# Shaping a minibinder around a tyrosine of an N-acetyltransferase

A tyrosine on one helix of the target, an N-acetyltransferase from Pseudoalteromonas, was the landmark of this site, with side chains from three helices of a 71-residue minibinder gathered around it. All structures and binding outcomes here were predicted by a computer model, not measured.

Target sequence: MNNEFALSRITLKPIKHKDCSALWAILSEPLVAQYNDYALPLTRNDVKQLIQDDITGMYEGNTLRLGMYLLNTSTLIGCIGLYGIEAGSAWLGFELSVDYWGDGFMSEALAFMLTNIAAVVAQLGNESNITNLQAKVATENTQSQQLLRRFKFTHVASEHWLYKF

Starting binder: SLMKILIKLVIEAKKIDKEKGGDKEEIAKEVLKKVDLSEKTKKRFFKQIVFFLNYDDEENLEHLKKYLKKN

This is the structural model for those sequences.
Amino acid sequence: MNNEFALSRITLKPIKHKDCSALWAILSEPLVAQYNDYALPLTRNDVKQLIQDDITGMYEGNTLRLGMYLLNTSTLIGCIGLYGIEAGSAWLGFELSVDYWGDGFMSEALAFMLTNIAAVVAQLGNESNITNLQAKVATENTQSQQLLRRFKFTHVASEHWLYKF
Amino acid sequence: SLMKILIKLVIEAKKIDKEKGGDKEEIAKEVLKKVDLSEKTKKRFFKQIVFFLNYDDEENLEHLKKYLKKN
């Protein structure tokens, strides 16, 4: 088997350097960037460096950014990823192109991630028992907050959200 | 360093895969056979070598080769 997961309407597979332009386009959308911790304009080189850092994290066994691709296509629509995997915890991050908001795509990806966390981290040789996920979501980002609440994440403080397995 | 060792094994595994193909798990076992590493580390590296054999990113391979030459 390869390192991709086929869901109902999307495939999840690791981001690669060839995704740089498509990922740059998504992250450069004003509504996507609005609540994220980076400034516009983003350059292609900024995103190339981001992908390089993700790959380093994969070799260290602590990072995996999965691209969300429309099923049976090469069309990248977003990402869902685990970062800083350490001591039974990981940070969850996700981005989705505005063109695909409101249609349950990120719900599908998040449901898969929560159900299959052990299989996802095992790809990196990481045998940690993941007991919780953390997420940082801006106070004004009500759509992401509603998504996390629907999936039983708990608001802990300020922008910090927690999921316990 | 362990990261450098892993990178070298992935490069070797990719060479074997390109030249003769075969089951990626068997290729990972082959490159790990004679390395002086703990069994825990070999178990971790086995998963990672298989992962990277399925990770088709030519630009990354060139970057890794340059990284090894520099350091």
């Amino acid at each position: 088997m390869n390192n991709e997961f086929a869901l109902s309407r999307i495939t999840l597979k690791p981001i690669k350097h060839k995704d740089c332009s498509a990922l740059w386009a998504i992250l450069s959308e004003p509504l996507v960037a609005q609540y994220n911790d980076y400034a516009l304009p983003l350059t292609r080189n900024d995103v190339k460096q981001l992908i390089q850092d993700d790959i380093t994290g994969m070799y260290e066994g602590n990072t995996l950014r999965l691209g969300m691709y429309l099923l049976n296509t090469s069309t990248l629509i977003g990402c869902i990823g685990l970062y800083g995997i350490e001591a039974g915890s990981a940070w969850l991050g996700f981005e989705l192109s505005v063109d695909y908001w409101g249609d349950g795509f990120m719900s599908e990806a998040l449901a898969f991630m929560l159900t299959n966390i052990a299989a996802v981290v095992a790809q990196l040789g990481n045998e940690s028992n993941i007991t919780n996920l953390q997420a940082k979501v801006a106070t004004e980002n009500t759509q992401s907050q509603q998504l996390l609440r629907r999936f039983k994440f708990t608001h802990v403080a300020s922008e910090h959200w927690l999921y316990k397995f | 360093s362990l990261m450098k060792i892993l990178i070298k094994l992935v490069i070797e595994a990719k060479k074997i895969d390109k030249e003769k193909g075969g089951d990626k798990e068997e290729i990972a076992k082959e490159v790990l056979k004679k390395v002086d590493l703990s069994e825990k580390t070999k178990k971790r590296f086995f998963k990672q070598i298989v992962f990277f054999l399925n990770y088709d990113d030519e630009e990354n391979l060139e970057h890794l080769k340059k990284y090894l030459k520099k350091n």

That tyrosine, target Y59, lay against binder M3, L6, I7 and V10 in helix 1, F52 in helix 3 and L64 in helix 4. Nearby, binder F51 and Y55 covered target P14 and M58, while binder D57 met target H17. Each step altered the parent sequence, meaning the best design so far, and was judged against it.

## The helical face of the target

The first step was H63F, in binder helix 4, and the variant's predicted affinity rose above that of the parent sequence. Histidine had rested against target Q52, whereas phenylalanine also reached H17 and I55. The more hydrophobic ring probably made a better cover for the nonpolar side chain of target I55. Elsewhere, binder M3 picked up a contact with target E60. H63F was carried forward.

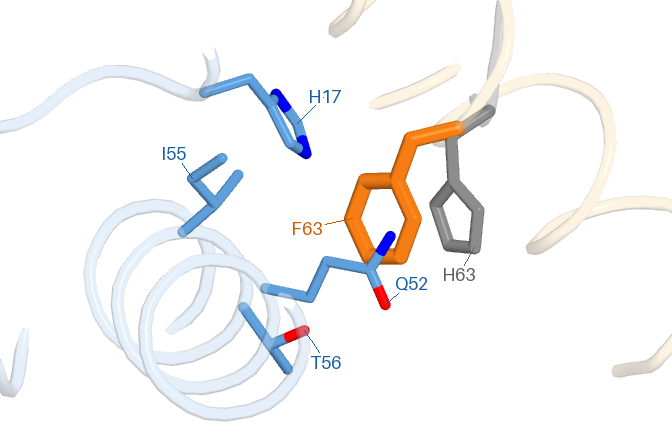
H63F is shown with the old side chain in gray, the new one in orange, and target H17, Q52, I55 and T56 in blue. Each close-up shows one of several predicted models, with close polar atoms joined by dashes; the text goes by what most predictions agree on, which may be fewer bonds.

Variant I7L, in helix 1, was modelled with a loss in affinity. Both isomers leaned on target Y59, and binder N60 even gained a hydrogen bond to that tyrosine, so the contacts did not explain the loss. Isoleucine branches closer to the backbone than leucine, and that shape may have fitted better. I7 stayed.

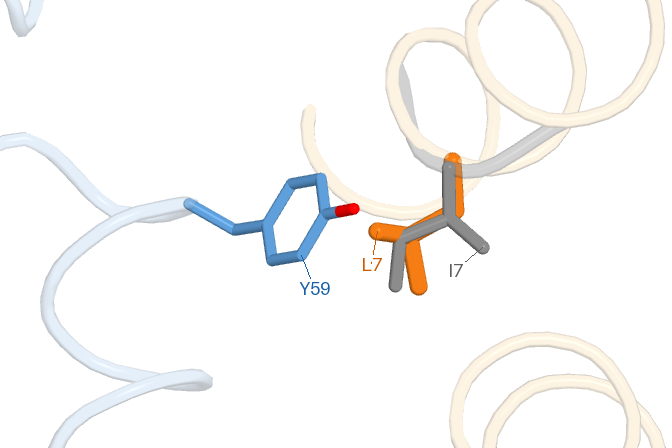
I7L is shown beside target Y59.

The next step combined V10A in helix 1 with R44V in helix 3, and expected affinity was greatly lowered. Binder V10 had touched target Y59, and binder R44 had lain against target G125. The variant could not be placed reliably on the target, leaving its contacts unknown. Shortening both side chains may have removed support, but neither replacement could be blamed alone, and both were dropped.

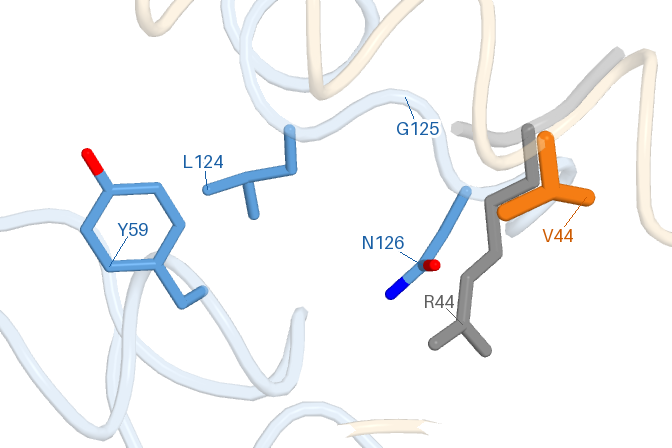
R44V is shown with target Y59, L124, G125 and N126.

## Binder helices 3 and 4

It seemed that R44I together with E59I left computed affinity far lower. The isoleucines kept the old partners, target G125 for position 44 and target H17 for position 59. However, binder Q48 lost its hydrogen bond to the backbone of target M58, and binder F63 parted from target H17. Exchanging flexible, charged side chains for stiff, branched ones may have shifted the neighbouring interface. The pair was discarded.

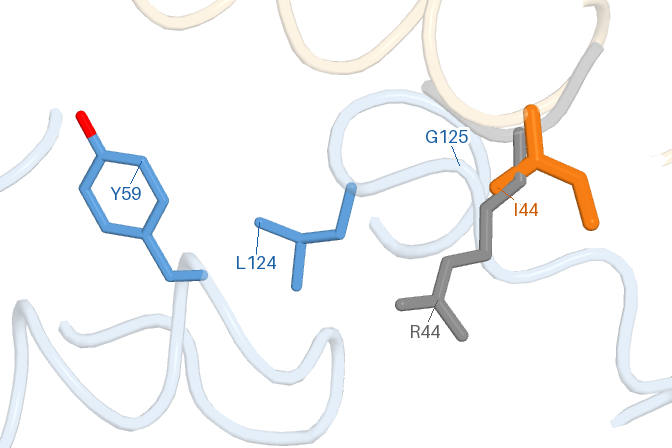
R44I is shown with target Y59, L124 and G125.

The helix 4 replacement E59G was predicted to leave binding about as it was. Glutamate had rested on target H17, which glycine only grazed, and that histidine also lost a hydrogen bond from binder D57 and its contact with binder F63. These particular interactions apparently contributed little on balance. With nothing gained, the parent sequence kept E59.

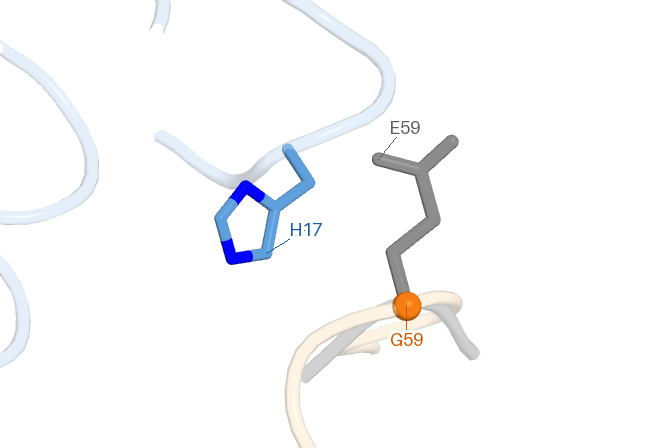
E59G is shown next to target H17.

In the binder's L64S variant, modelled recognition of the target was better. Leucine had offered target Y59 a nonpolar surface, while serine formed a hydrogen bond with it. Binder N60 also gained a hydrogen bond to this tyrosine, and binder R44 gained one to its backbone. Tyrosine has a polar tip as well as a ring, and a small polar neighbour may have let it settle more comfortably. L64S joined H63F in the parent sequence.

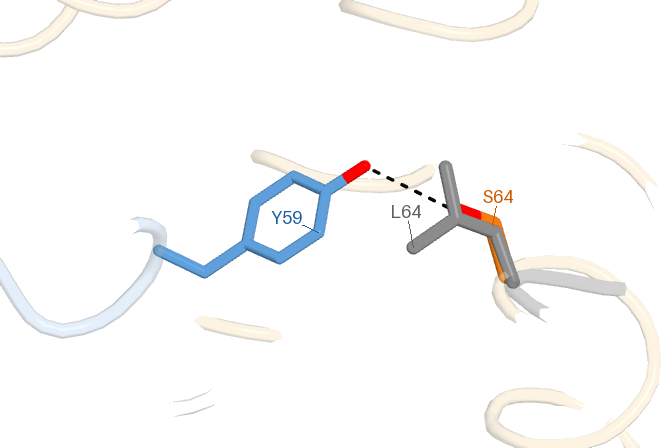
Binder L64S is shown beside target Y59.

## The binder's aromatic cluster and adjoining loop

With F52Y in helix 3 and D57R in the following loop, predicted affinity sank far below that of the parent sequence. Binder F52 had pressed against target M58 and Y59, while D57 had touched target K16 and hydrogen-bonded to H17. No dependable bound arrangement emerged for the variant. A hydroxyl in a nonpolar contact, or a positive charge near target K16, could each have been costly. Neither replacement was kept.

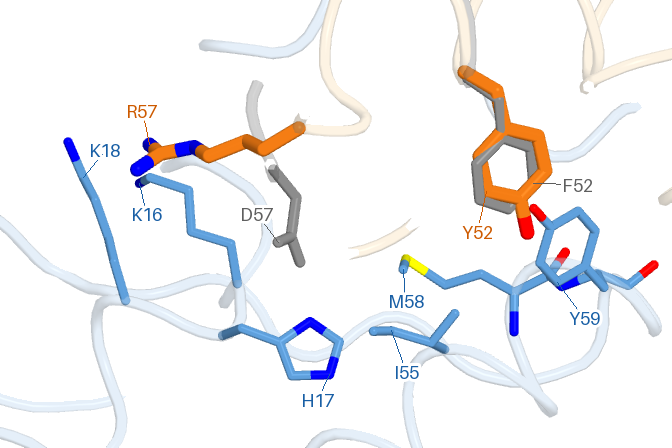
F52Y and D57R are laid onto the earlier design's pose, with target K16, H17, K18, I55, M58 and Y59.

The variant carrying F51L and D56H gave a computed loss in affinity. Binder F51 had spanned target N3, P14, M58, L64, Q123 and L124. Leucine retained only N3, M58 and Q123, and the backbone hydrogen bond to N3 disappeared. Binder position 56 merely brushed target K16 with either side chain, so the missing ring was the likelier cause, though it was not tested alone. A salt bridge appeared between binder E59 and target K48, while binder V10 slipped off target Y59. The parent sequence stood.

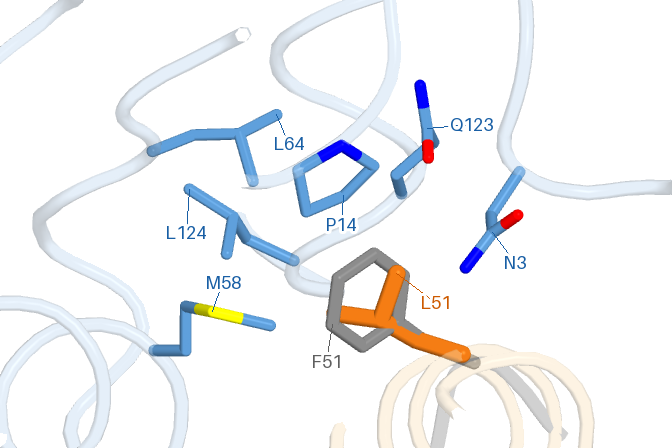
F51L is shown among target N3, P14, M58, L64, Q123 and L124.

Next came the loop replacements Y55F and D57T, with which expected affinity was sharply lowered. Phenylalanine still lay against target P14, K16, I55 and M58, but without the hydroxyl it only touched I15 instead of hydrogen-bonding to its backbone. Threonine made no lasting contact with the target, giving up the aspartate's hold on K16 and H17. The pair was set aside.

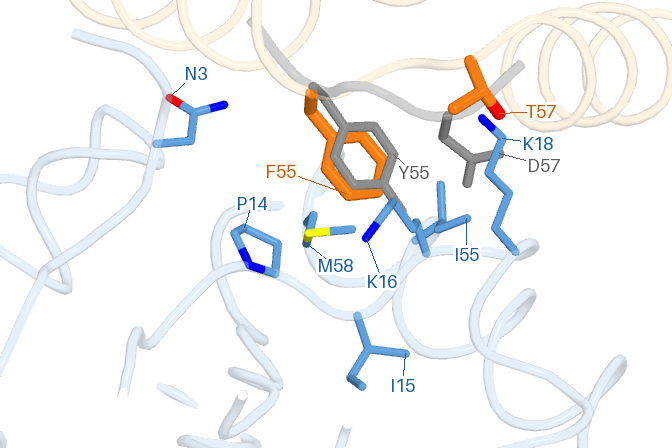
Y55F and D57T are shown with target P14, I15, K16, I55 and M58.

D57T on its own also appeared to leave predicted affinity much lower. Threonine again failed to engage target K16 and H17, and a new hydrogen bond from binder Q48 to the backbone of target L124 did not compensate. Aspartate probably suited this spot because its carboxylate could accept hydrogen bonds beside a positively charged lysine. D57T was thus sufficient for a large loss, leaving the separate effect of Y55F unresolved. D57 was retained.

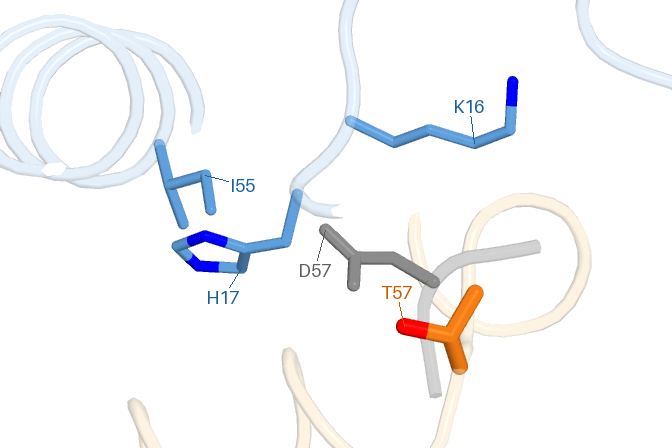
D57T is shown with target K16, H17 and I55.

Two helix 3 replacements, K47M and F51H, together weakened modelled binding. Methionine added target M1 and A122 to the lysine's contact with G125. Histidine touched target M58 and Q123 and hydrogen-bonded to the latter, but let go of N3, P14, L64 and L124. As with leucine at position 51, coverage of this largely nonpolar patch shrank and binder V10 left target Y59. This suggested a preference for phenylalanine, although neither step isolated it. Both replacements were dropped.

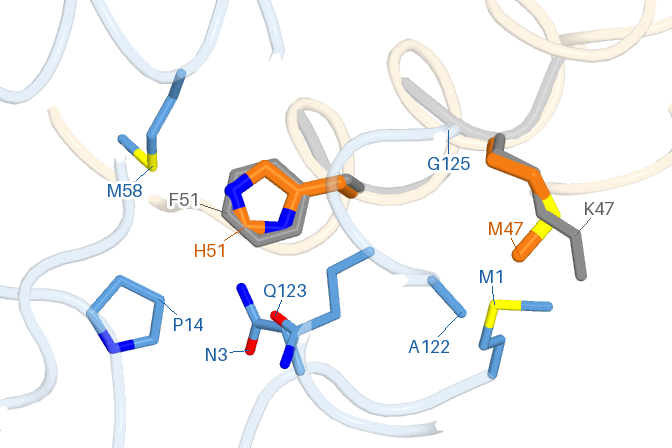
K47M and F51H are shown with target M1, N3, P14, M58, A122, Q123 and G125.

## Target Y59 and its surroundings

In the variant with M3I in helix 1 and N60L in helix 4, computed recognition of the target was better. Isoleucine kept the methionine's contacts with target Y59 and E60 but not T56. Leucine replaced the asparagine's hydrogen bond to target Y59 with nonpolar contact, and binder R44 lost its bond to that residue's backbone. A more hydrophobic setting for the ring may have outweighed the lost hydrogen bonds. The credit belonged to the pair, and both entered the parent sequence.

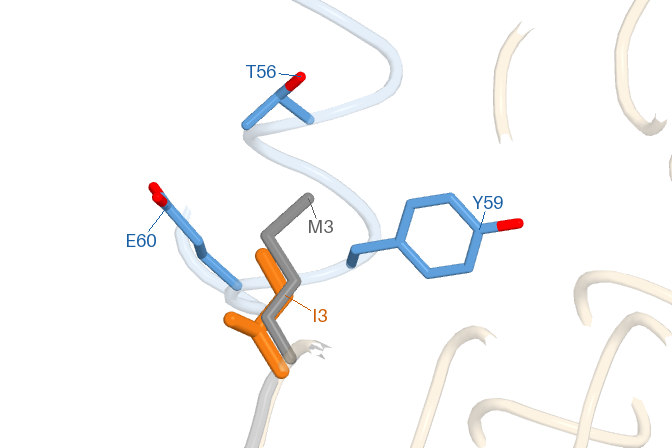
M3I is shown with target T56, Y59 and E60.

The L60R variant's predicted affinity fell far below that of the new parent sequence. Where leucine had leaned on target Y59, arginine hydrogen-bonded to it and reached target I55, while binder V10 lost touch with the tyrosine. A charged group is costly to remove from water, and placing one among these hydrophobic side chains probably cost more than the hydrogen bond returned. L60 stayed.

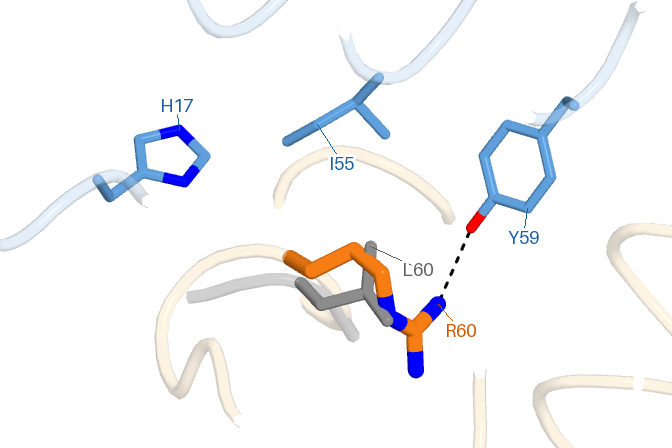
L60R is shown with target H17, I55 and Y59.

Variant L60Y, assessed against the target, showed essentially no change in expected affinity. The new ring only skimmed target H17, I55 and Y59. Binder S64 gained packing against target Y59, and binder N54 lost its hydrogen bond to the backbone of target M1. Since a bulky neutral residue was tolerated, arginine's trouble more likely came from charge than size, and leucine's close contact seemed dispensable. The parent sequence was unchanged.

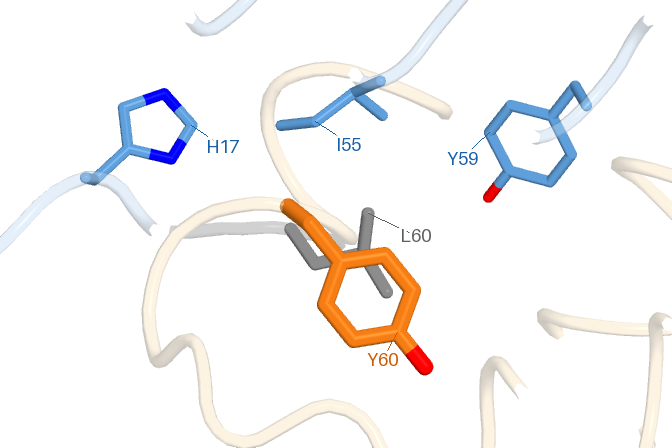
L60Y is shown near target H17, I55 and Y59.

Another step paired R44H with S64K, and modelled affinity was lowered by a wide margin. Binder R44 had lain against target G125, and S64 had hydrogen-bonded to target Y59, but the variant's position on the target was too uncertain to read new contacts. Lysine may have crowded the tyrosine, or histidine may have been a poor substitute for arginine. Neither was adopted.

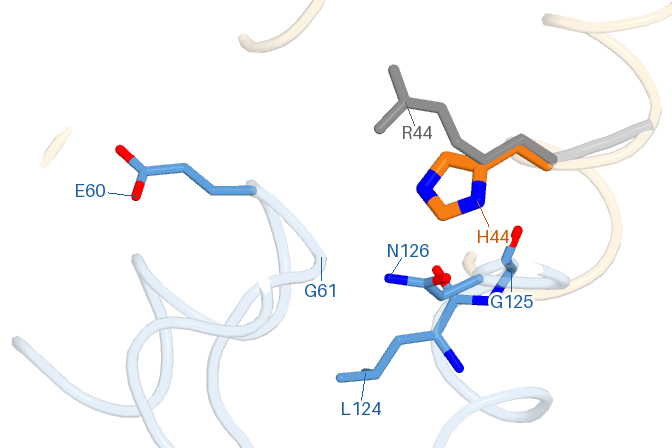
R44H is laid onto the earlier design's pose, with target E60, G61, L124, G125 and N126.

It appeared that Y55M with E59G left predicted affinity far lower. Binder Y55 had covered target P14, I15, K16, I55 and M58 and hydrogen-bonded to the I15 backbone, while binder E59 had touched target H17. The variant yielded no trustworthy complex. Because E59G had been tolerated in an earlier parent sequence, suspicion fell mainly on Y55M, which removed both the broad ring and its hydroxyl. The pair was rejected.

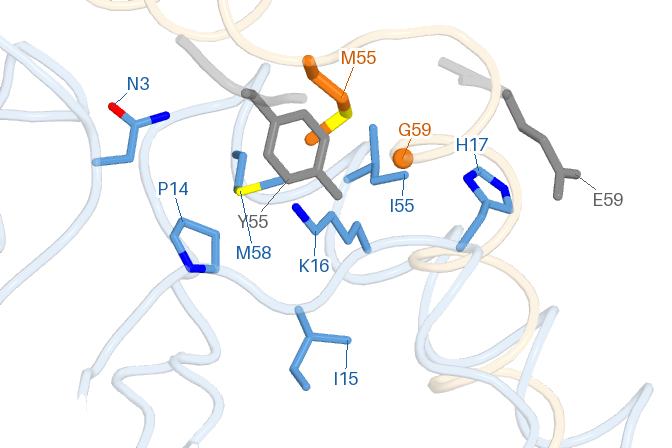
Y55M and E59G are laid onto the earlier design's pose, with target P14, I15, K16, H17, I55 and M58.

The helix 1 replacement I3L left computed binding roughly as it was. Leucine met target Y59 and E60 just as isoleucine had. The same exchange had been unfavorable at binder position 7, so sensitivity to branching evidently depended on the position, even beside the same target residue. I3 was kept.

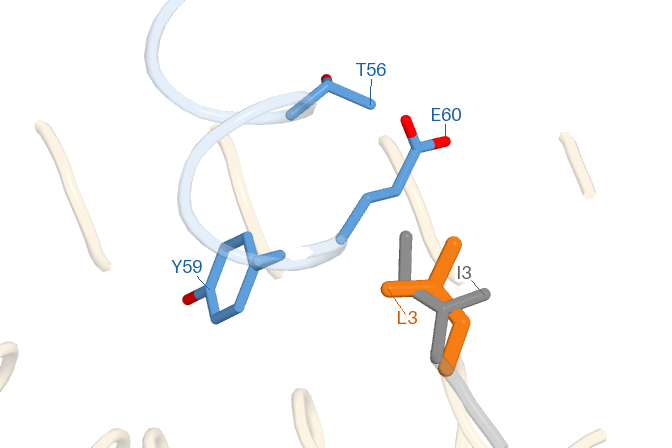
I3L is shown with target T56, Y59 and E60.

## The whole interface

The best design carried M3I, N60L, H63F and L64S. Its interface was modelled with confidence, and its predicted binding was far better than that of the starting binder.

Final binder: SLIKILIKLVIEAKKIDKEKGGDKEEIAKEVLKKVDLSEKTKKRFFKQIVFFLNYDDEELLEFSKKYLKKN

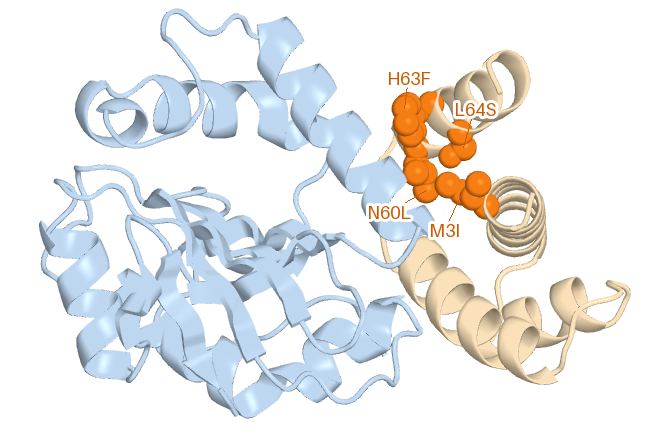
The final complex is shown with the target in pale blue, the binder in pale orange, and the side chains that differ from the start as orange spheres.

Around target Y59, the predictions favored a mostly hydrophobic collar of binder I3, L6, I7, V10, F52 and L60, completed by a small hydrogen-bonding serine at 64. They preferred phenylalanine to histidine at binder 63, against target Q52 and I55, and isoleucine to leucine at 7. Aspartate at binder 57, beside target K16 and H17, was strongly favored over threonine. Paired replacements also pointed to keeping binder F51 on the patch around target M58, and binder Y55 with its hydroxyl at the backbone of target I15. Binder Q48 and N54 supplied further hydrogen bonds to the target's backbone but were never varied.

In the binder, the predictions tolerated leucine at 3, glycine at 59 and tyrosine at 60. They argued against arginine at 60 and against removing the carboxylate at 57. Less directly, they discouraged shrinking the aromatic residues at 51 and 55 or replacing R44, changes that fared poorly each time but always came with a second replacement.